# Side-chain substitutions in a minibinder against flavodoxin

The target is flavodoxin from Tateyamaria.

Target sequence: MPITPRPAIFCFSKTGHSRRVADAFACRTGADIVQIEVERYRFPLLWIARAIWDVGRKAAPPLLTGNIVPAQRPWIVAAGPVWANEPAPPLRSVLAGLATLEAPVGVLLTCGRSKEQSNSFATCETVLGRPLAACVSIPNDIEDTEDMDVLLSAFASAMTGRSSLGAA

Starting binder sequence: MRRPSDRSRAFAVFWEAMYAARRSGNYDRFERELRARGRRQGVPDRYVEFMLALYPMVRNDPKFREVLLDILEEERRAR

Computed backbone of the complex, before any changes:
């Protein structure tokens, strides 16, 4: 019997916050994690100037992995930080690559405490070209707490089968 | 890796100096604060010179400033 394909998480993280949250989500769902690398961001210090520039231009920088065309997946999550009330630029690159697929796409954002994320989610939907199957934001200060666990569990339920394509 | 690296300490110094300049609205204070704090914390010169070179770019652009502050906050809190 063929093995049922696992969901995938495409994760961009420079400081580890987004990756640790993505790891926790992967443990709950059995998803594979694909770490996103960006050549423009590999140099010490210089990457910060390039990131600021990319945010300002709403750029989707090229990814080192290059290939976002996965095998069939029941759903896919793009995970990464919020910078200046927008998804970090590599999330634009990931979402643009997922736009050509039919799989449900969710977004998991890490952010500072109490920041409202409706603009970041709307930006993600615009880049993807269709509604997000589900979305969640995890403030950095609730990382590894019960509050995070509650939010991730609700997000997992939304992705697993209650957010089927064509449903609201 | 719970101990702050030279890089993490440098980014904490950058954040503190940016925050102080933001509160005061005084760009001239930013350079003084950055240099003084960097000396106290033994921050390598290349980090200080990078921030000084970057500051004019972000001084008058609130969006660029918020990106920098978000990145510095992440680096400051990194564990």

All structures and effects on binding described here are computed predictions, not laboratory measurements.

## Val67 to Ala

Val67, in helix 4 of the binder, rests against target Ile52 and Val55. In the prediction, the Ala variant looks like neither a better nor a worse binder than the starting design, which remains the incumbent, the best design so far. Ala67 reaches both target residues, so the extra methyl groups of valine apparently add little.

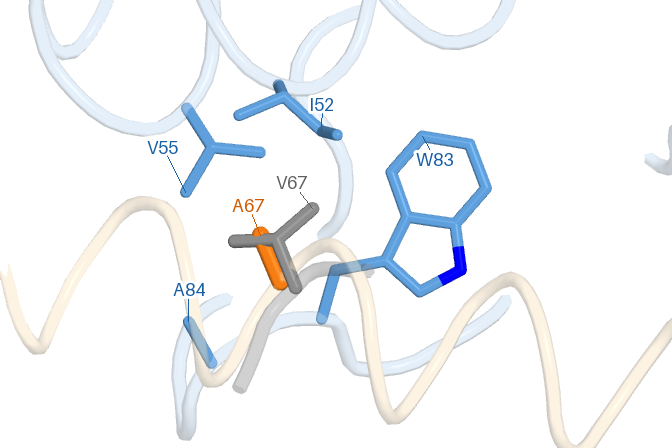
Binder Val67 (gray) to Ala (orange), with target Ile52, Val55, Trp83 and Ala84 (blue). In every panel, a dashed line is a polar contact in that particular model; the text follows the consensus of the predictions, so the two can differ.

## Glu66 to Gln

Binder Glu66, also in helix 4, touches target Ala84. Modeling suggests that with Gln here the binder gains affinity, and the variant becomes the incumbent.

Gln66 still touches Ala84. Binder Val67 and Glu74 gain contacts with target Trp83 and Pro81, respectively, while binder Leu54 and Leu68 lose theirs with target Ala49 and Ile52. The amide preserves the side chain's shape but removes its charge, which may ease repulsion from target Glu86, close to Ala84 in sequence.

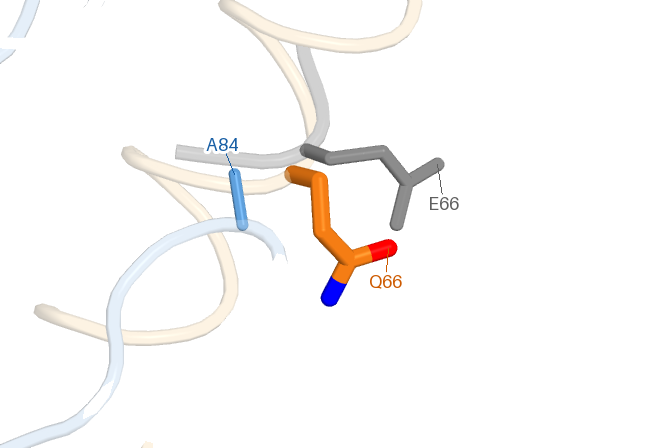
Binder Glu66 to Gln, beside target Ala84.

## Leu54 to Tyr, Glu74 to Leu and Ala78 to His

Binder Leu54 grazes target Ile52, and binder Ala78 touches target Thr15. Binder Glu74 hydrogen-bonds to target Thr15 and Trp83 and lies against Pro81. The three substitutions are predicted to make the binder far inferior to the incumbent.

The variant cannot be placed reliably on the target. Leucine cannot form the hydrogen bonds of Glu74, which is a plausible cause, although either new ring could also interfere.

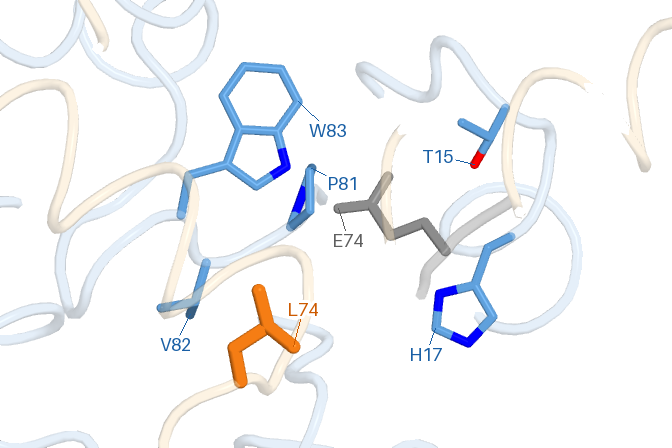
Binder Glu74 to Leu, laid onto the earlier design's pose, with target Thr15, Pro81 and Trp83.

## Met57 to Phe

Met57, in binder helix 3, lies against target Ala49 and Ile52. As far as predicted binding goes, Phe is highly detrimental, and the incumbent stays.

Phe57 finds no stable contact with the target. Binder Phe64 and Val67 lose target Gly56 and Trp83, respectively, though binder Arg77 gains a hydrogen bond to the backbone of target Asn140. In this scaffold, a rigid ring may be unable to settle where flexible methionine fits.

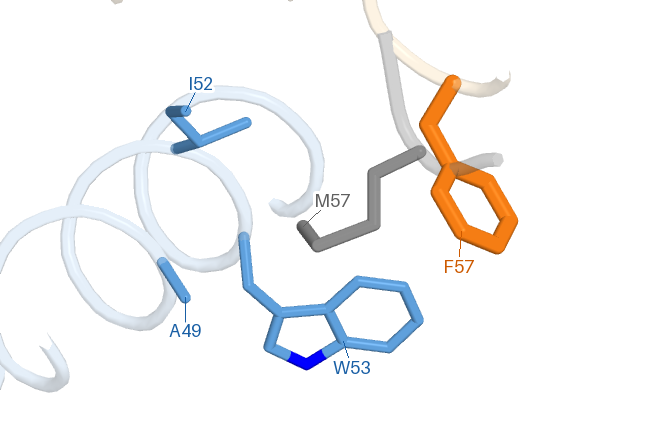
Binder Met57 to Phe, with target Ala49, Ile52 and Trp53.

## Phe30 to Val, Leu34 to Ile and Met57 to Phe

Phe30 and Leu34, in binder helix 2, have no lasting contact with the target, whereas binder Met57 meets target Ala49 and Ile52. Computed binding improves with the three substitutions, and all are carried forward in the new incumbent.

Phe57 now lies against target Ala49, Ile52 and Trp53. Binder Phe11, Leu54 and Val58 pick up target Leu45, Ala49 and Ile52, respectively. Since Phe57 alone fares badly, the helix 2 changes probably make room within the binder for the ring to sit well. Their individual roles are unresolved.

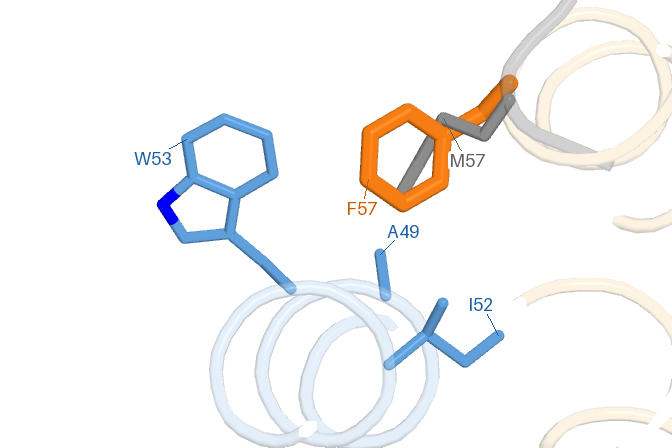
Binder Met57 to Phe in the triple variant, with target Ala49, Ile52 and Trp53.

## Ala53 to Arg, Phe64 to Met and Arg77 to Thr

Binder Phe64 covers target Ile52, Trp53 and Gly56, while binder Ala53 and Arg77 have no regular partner on the target. The predicted consequence for complex formation is no appreciable difference, so the incumbent is kept.

Met64 retains target Ile52 and Gly56, Thr77 hydrogen-bonds to target His17, and Arg53 remains unengaged. Methionine seems a workable hydrophobic replacement, although the new hydrogen bond could mask a cost.

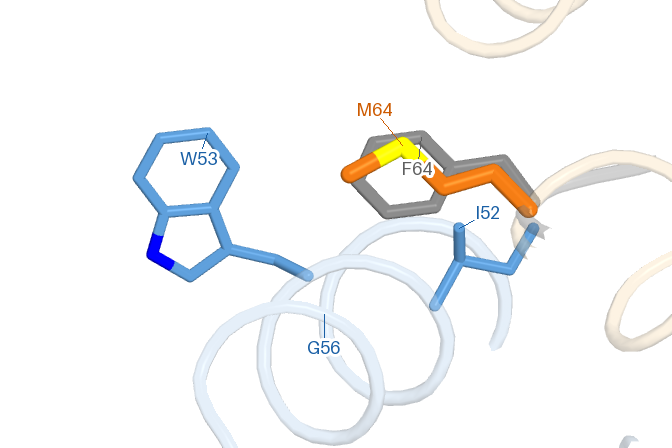
Binder Phe64 to Met, with target Ile52, Trp53 and Gly56.

## Ile71 to Thr

Ile71, in binder helix 4, sits among target Trp47, Ile48 and Trp83. The modeled Thr variant looks like a worse binder than the incumbent.

Thr71 touches the same residues, but contacts shift elsewhere, with binder Phe50 leaving target Ile48 and binder Phe57 leaving target Ile52. Threonine probably fills this nonpolar site less well, and its hydroxyl is costly to withdraw from water.

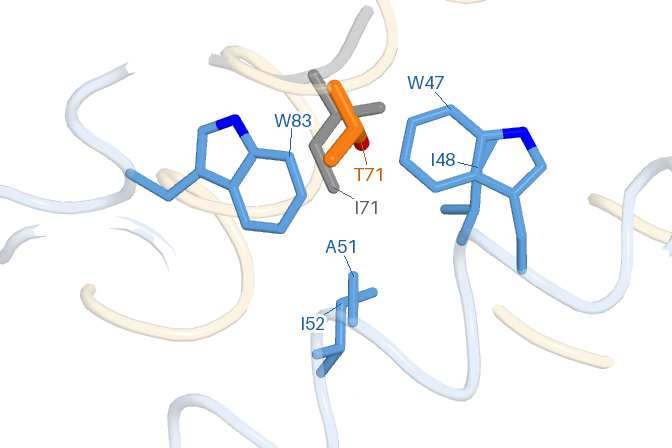
Binder Ile71 to Thr, with target Trp47, Ile48 and Trp83.

## Phe11 to Pro, Val58 to Ala and Phe64 to Leu

Phe11, in binder helix 1, contacts target Leu45 and Ile48. Binder Val58 and Phe64 share target Ile52, and Phe64 also reaches target Trp53 and Gly56. Modeling suggests that with these substitutions the binder loses much of its affinity.

Pro11 and Ala58 disengage from the target, and Leu64 keeps only Ile52. All three changes remove hydrophobic surface, and proline may also distort helix 1, so the loss could have several sources.

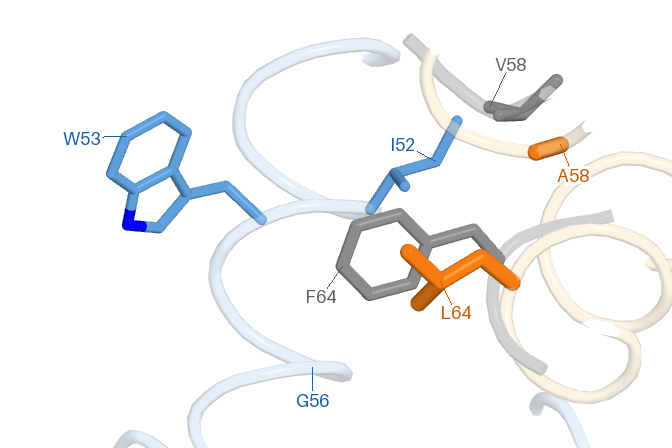
Binder Phe64 to Leu and Val58 to Ala, with target Ile52, Trp53 and Gly56.

## Glu75 to Ile

Glu75, late in binder helix 4, leans on target Thr15. In terms of predicted binding, Ile puts the variant on par with the incumbent, and it is not adopted.

Ile75 only brushes target Thr15, Trp47 and Ile48. It appears to lie too far toward the rim of the hydrophobic patch to bury much surface.

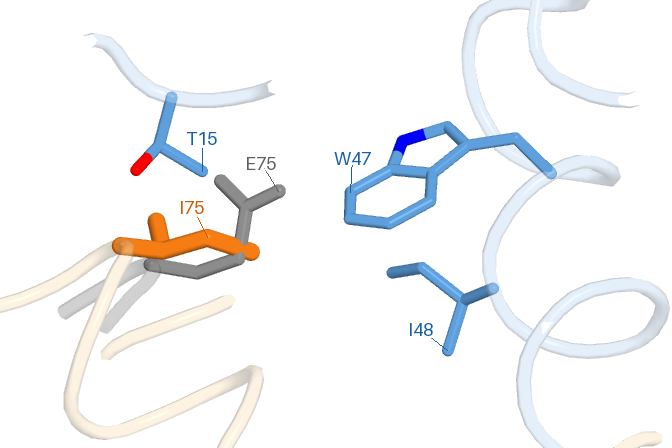
Binder Glu75 to Ile, with target Thr15, Trp47 and Ile48.

## Gln66 to Leu, Leu68 to Lys and Ala78 to Leu

Binder Gln66 touches target Ala84, binder Leu68 meets target Ile52, and binder Ala78 skims target Thr15. As far as modeled binding goes, the combination is severely detrimental.

No dependable arrangement of the complex emerges. A lysine charge beside nonpolar target Ile52 is a likely problem, but its effect cannot be separated from that of the two new leucines.

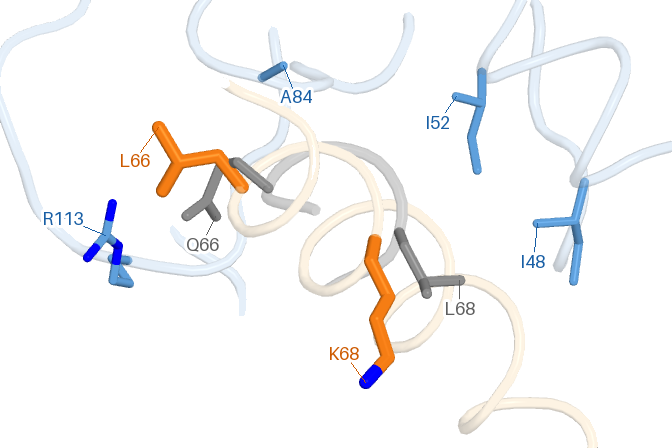
Binder Gln66 to Leu and Leu68 to Lys, with target Ile48, Ile52 and Ala84.

## Lys63 to Arg, Leu68 to Ala and Glu75 to Gln

Binder Lys63, in helix 4, forms a salt bridge with target Glu86 and lies near the like charge of target Lys58. Binder Leu68 and Glu75 contact target Ile52 and Thr15, respectively. Predicted binding worsens sharply with the three substitutions.

The binder's position becomes too uncertain for contacts to be read. Alanine may leave a gap beside target Ile52, and arginine may suit the salt bridge less well, but neither is tested alone.

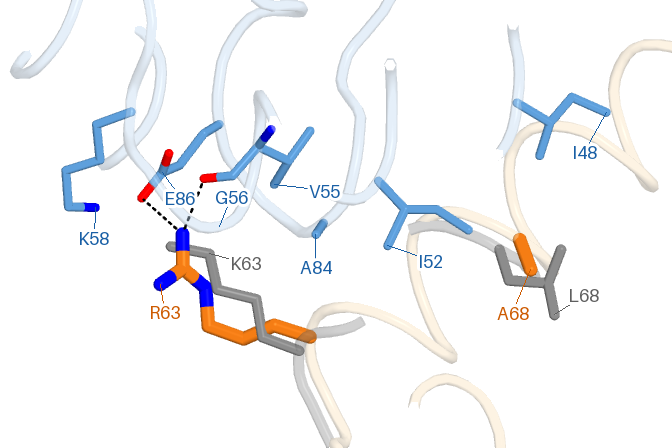
Binder Lys63 to Arg and Leu68 to Ala, with target Ile52, Lys58 and Glu86.

## Arg7 to Asp, Leu54 to Phe and Lys63 to Arg

Binder Arg7, in helix 1, just reaches target Trp47. Binder Leu54 rests on target Ala49 and Ile52, and binder Lys63 pairs with target Glu86. The computed consequence for complex formation is a large loss.

Asp7 touches target Pro44, and Phe54 keeps the partners of the leucine, but binder Phe50 and Phe57 lose target Ile48 and Ile52, respectively. Arg63 gives up the salt bridge while staying near target Lys58. Uncompensated repulsion and crowding along helix 3 may both contribute.

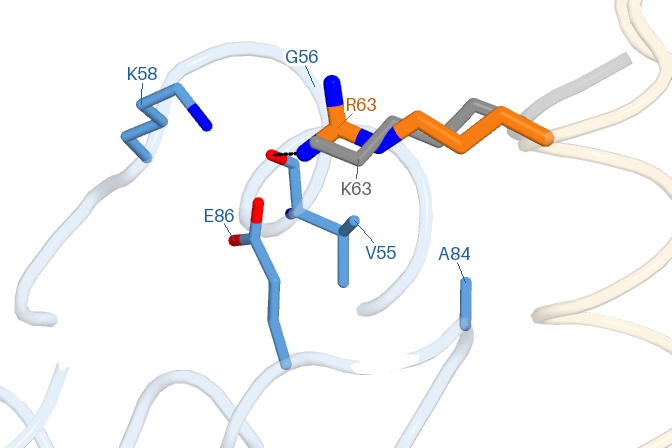
Binder Lys63 to Arg, with target Lys58 and Glu86.

## Leu68 to Val

Leu68, in binder helix 4, lies against target Ile52. The Val variant is predicted to be a worse binder than the incumbent.

Val68 still touches Ile52, while binder Phe64 loses target Trp53. These contacts do not fully explain the result. Valine is shorter and less favorable in a helix, so it may support this face less firmly.

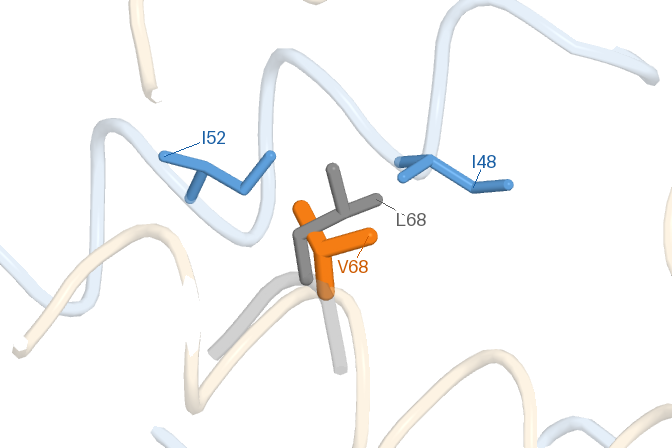
Binder Leu68 to Val, with target Ile48 and Ile52.

## Lys63 to Arg, Asp70 to Tyr and Ile71 to Met

Binder Asp70 lies against target Trp83 and hydrogen-bonds to the backbone of target Ala84. Binder Lys63 pairs with target Glu86, and binder Ile71 contacts target Trp47, Ile48 and Trp83. Modeling suggests that replacing all three costs a great deal of affinity.

The prediction settles on no trustworthy complex. Tyrosine is unlikely to reproduce the backbone hydrogen bond of the short aspartate, though the other two changes may matter as much.

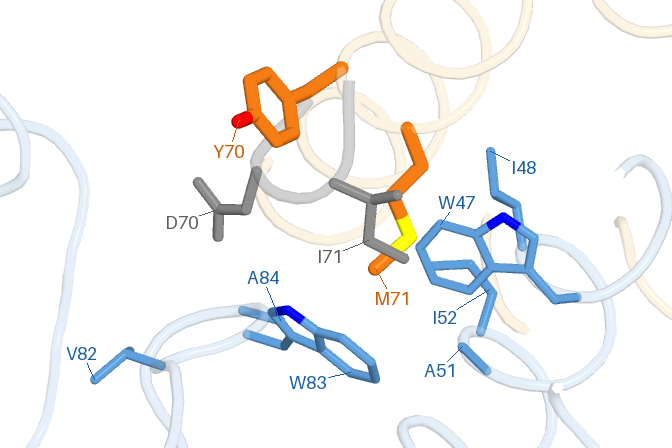
Binder Ile71 to Met and Asp70 to Tyr, with target Trp47, Ile48, Trp83 and Ala84.

## Val67 to Ala in the current incumbent

Binder Val67 contacts target Ile52 and Val55, as it does in the starting design. Ala is expected to leave the binder on par with the incumbent, and valine stays.

Ala67 keeps only Val55, which binder Lys63 now touches as well. Similar outcomes in two backgrounds suggest that this position needs little bulk.

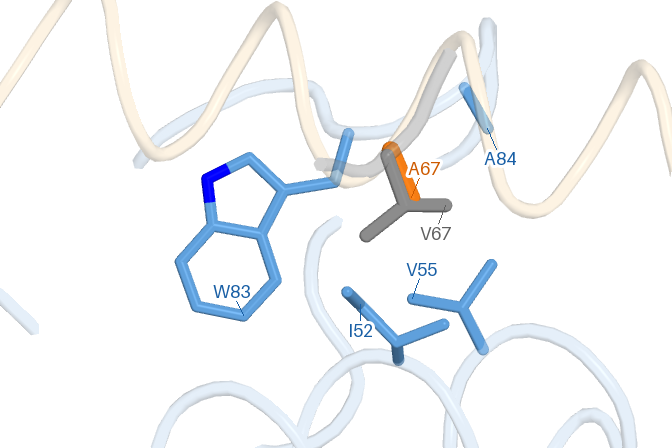
Binder Val67 to Ala, with target Ile52, Val55, Trp83 and Ala84.

## Asp70 to Phe, Glu74 to Tyr and Ala78 to Ser

Binder Asp70 hydrogen-bonds to the backbone of target Ala84, and binder Glu74 to target Trp83. Binder Ala78 lightly touches target Thr15. For predicted binding, these substitutions are strongly detrimental.

No reliable binding geometry is found. Exchanging both carboxylates for large rings probably removes the polar anchors on this target loop, although a role for Ser78 cannot be excluded.

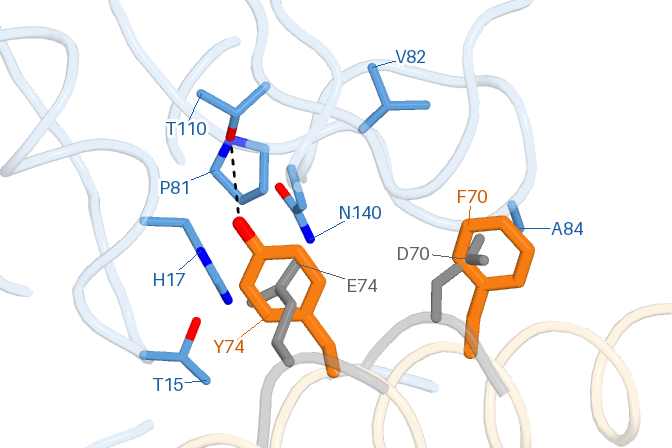
Binder Glu74 to Tyr and Asp70 to Phe, with target Thr15, Pro81 and Ala84.

## Arg79 to Lys

Arg79, the binder's C-terminal residue, forms a salt bridge with target Glu143 and lies against the similarly charged target Arg20. Computed binding holds with Lys, and the incumbent is unchanged.

Lys79 remains beside Arg20 and pairs with target Asp144 instead, apparently an even exchange.

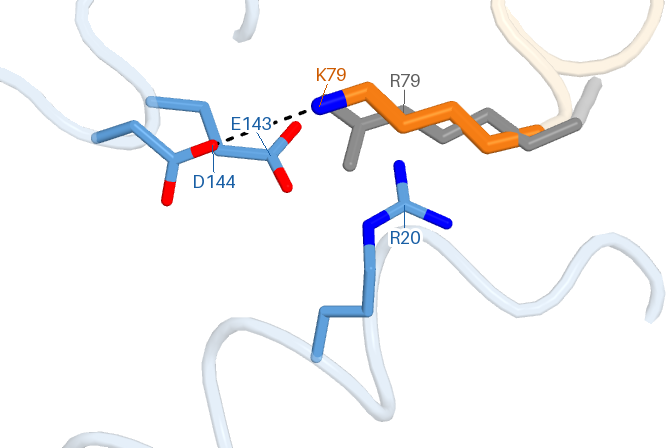
Binder Arg79 to Lys, with target Arg20, Glu143 and Asp144.

## Arg79 to Asp

This substitution reverses the charge of binder Arg79, next to target Arg20 and Glu143. The predicted consequence for complex formation is little or no difference, and arginine is retained.

Asp79 makes no persistent contact with the target. Attraction and repulsion may roughly cancel for a basic residue here, or the chain end may simply contribute little.

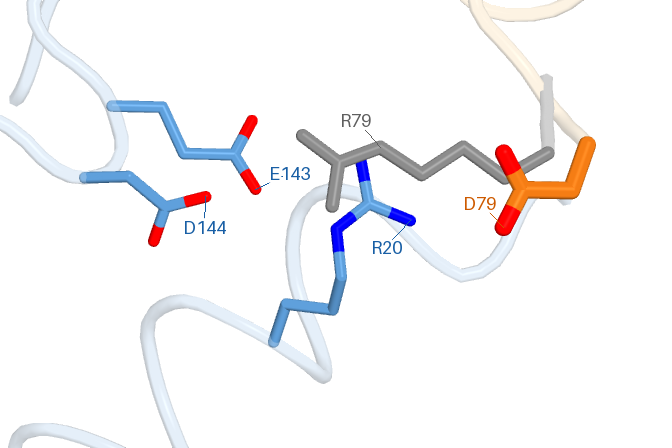
Binder Arg79 to Asp, with target Arg20, Glu143 and Asp144.

## The resulting design and what the target favors

The best design overall carries Phe30 to Val, Leu34 to Ile, Met57 to Phe and Glu66 to Gln. It is predicted to bind far better than the starting design, and its interface is modeled with confidence.

Final binder sequence: MRRPSDRSRAFAVFWEAMYAARRSGNYDRVEREIRARGRRQGVPDRYVEFMLALYPFVRNDPKFRQVLLDILEEERRAR

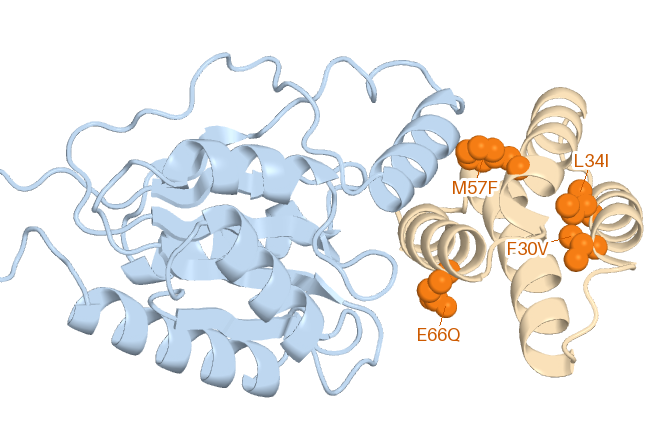
The whole final complex, with the target in pale blue, the binder in pale orange and the side chains that differ from the start as orange spheres.

The predictions favor a broad hydrophobic face against the target stretch from Leu45 to Gly56, centered on Ile48 and Ile52. The binder supplies it through Phe11, Tyr47, Phe50, Leu54, Phe57, Val58, Phe64, Val67, Leu68 and Ile71. Single substitutions argue for full-sized nonpolar side chains at binder positions 68 and 71, whereas alanine suffices at 67. Phe57 is favored only together with the changes in helix 2.

Along the target's Trp83 to Glu86 loop, the predictions favor polar binder residues: neutral Gln66 over Glu, Asp70 and Glu74 as hydrogen-bond acceptors, and Lys63 for the salt bridge. The case for the last three rests on their contacts and on combined substitutions, so it is less certain. Binder positions 75 and 79 tolerate the single substitutions tried.

The predictions disfavor shrinking Leu68, making Ile71 polar and introducing Phe57 alone. They also disfavor combinations that strip the hydrophobic face, put proline or a charge into it, exchange Lys63 for Arg, or replace Asp70 or Glu74 with bulky, largely nonpolar side chains.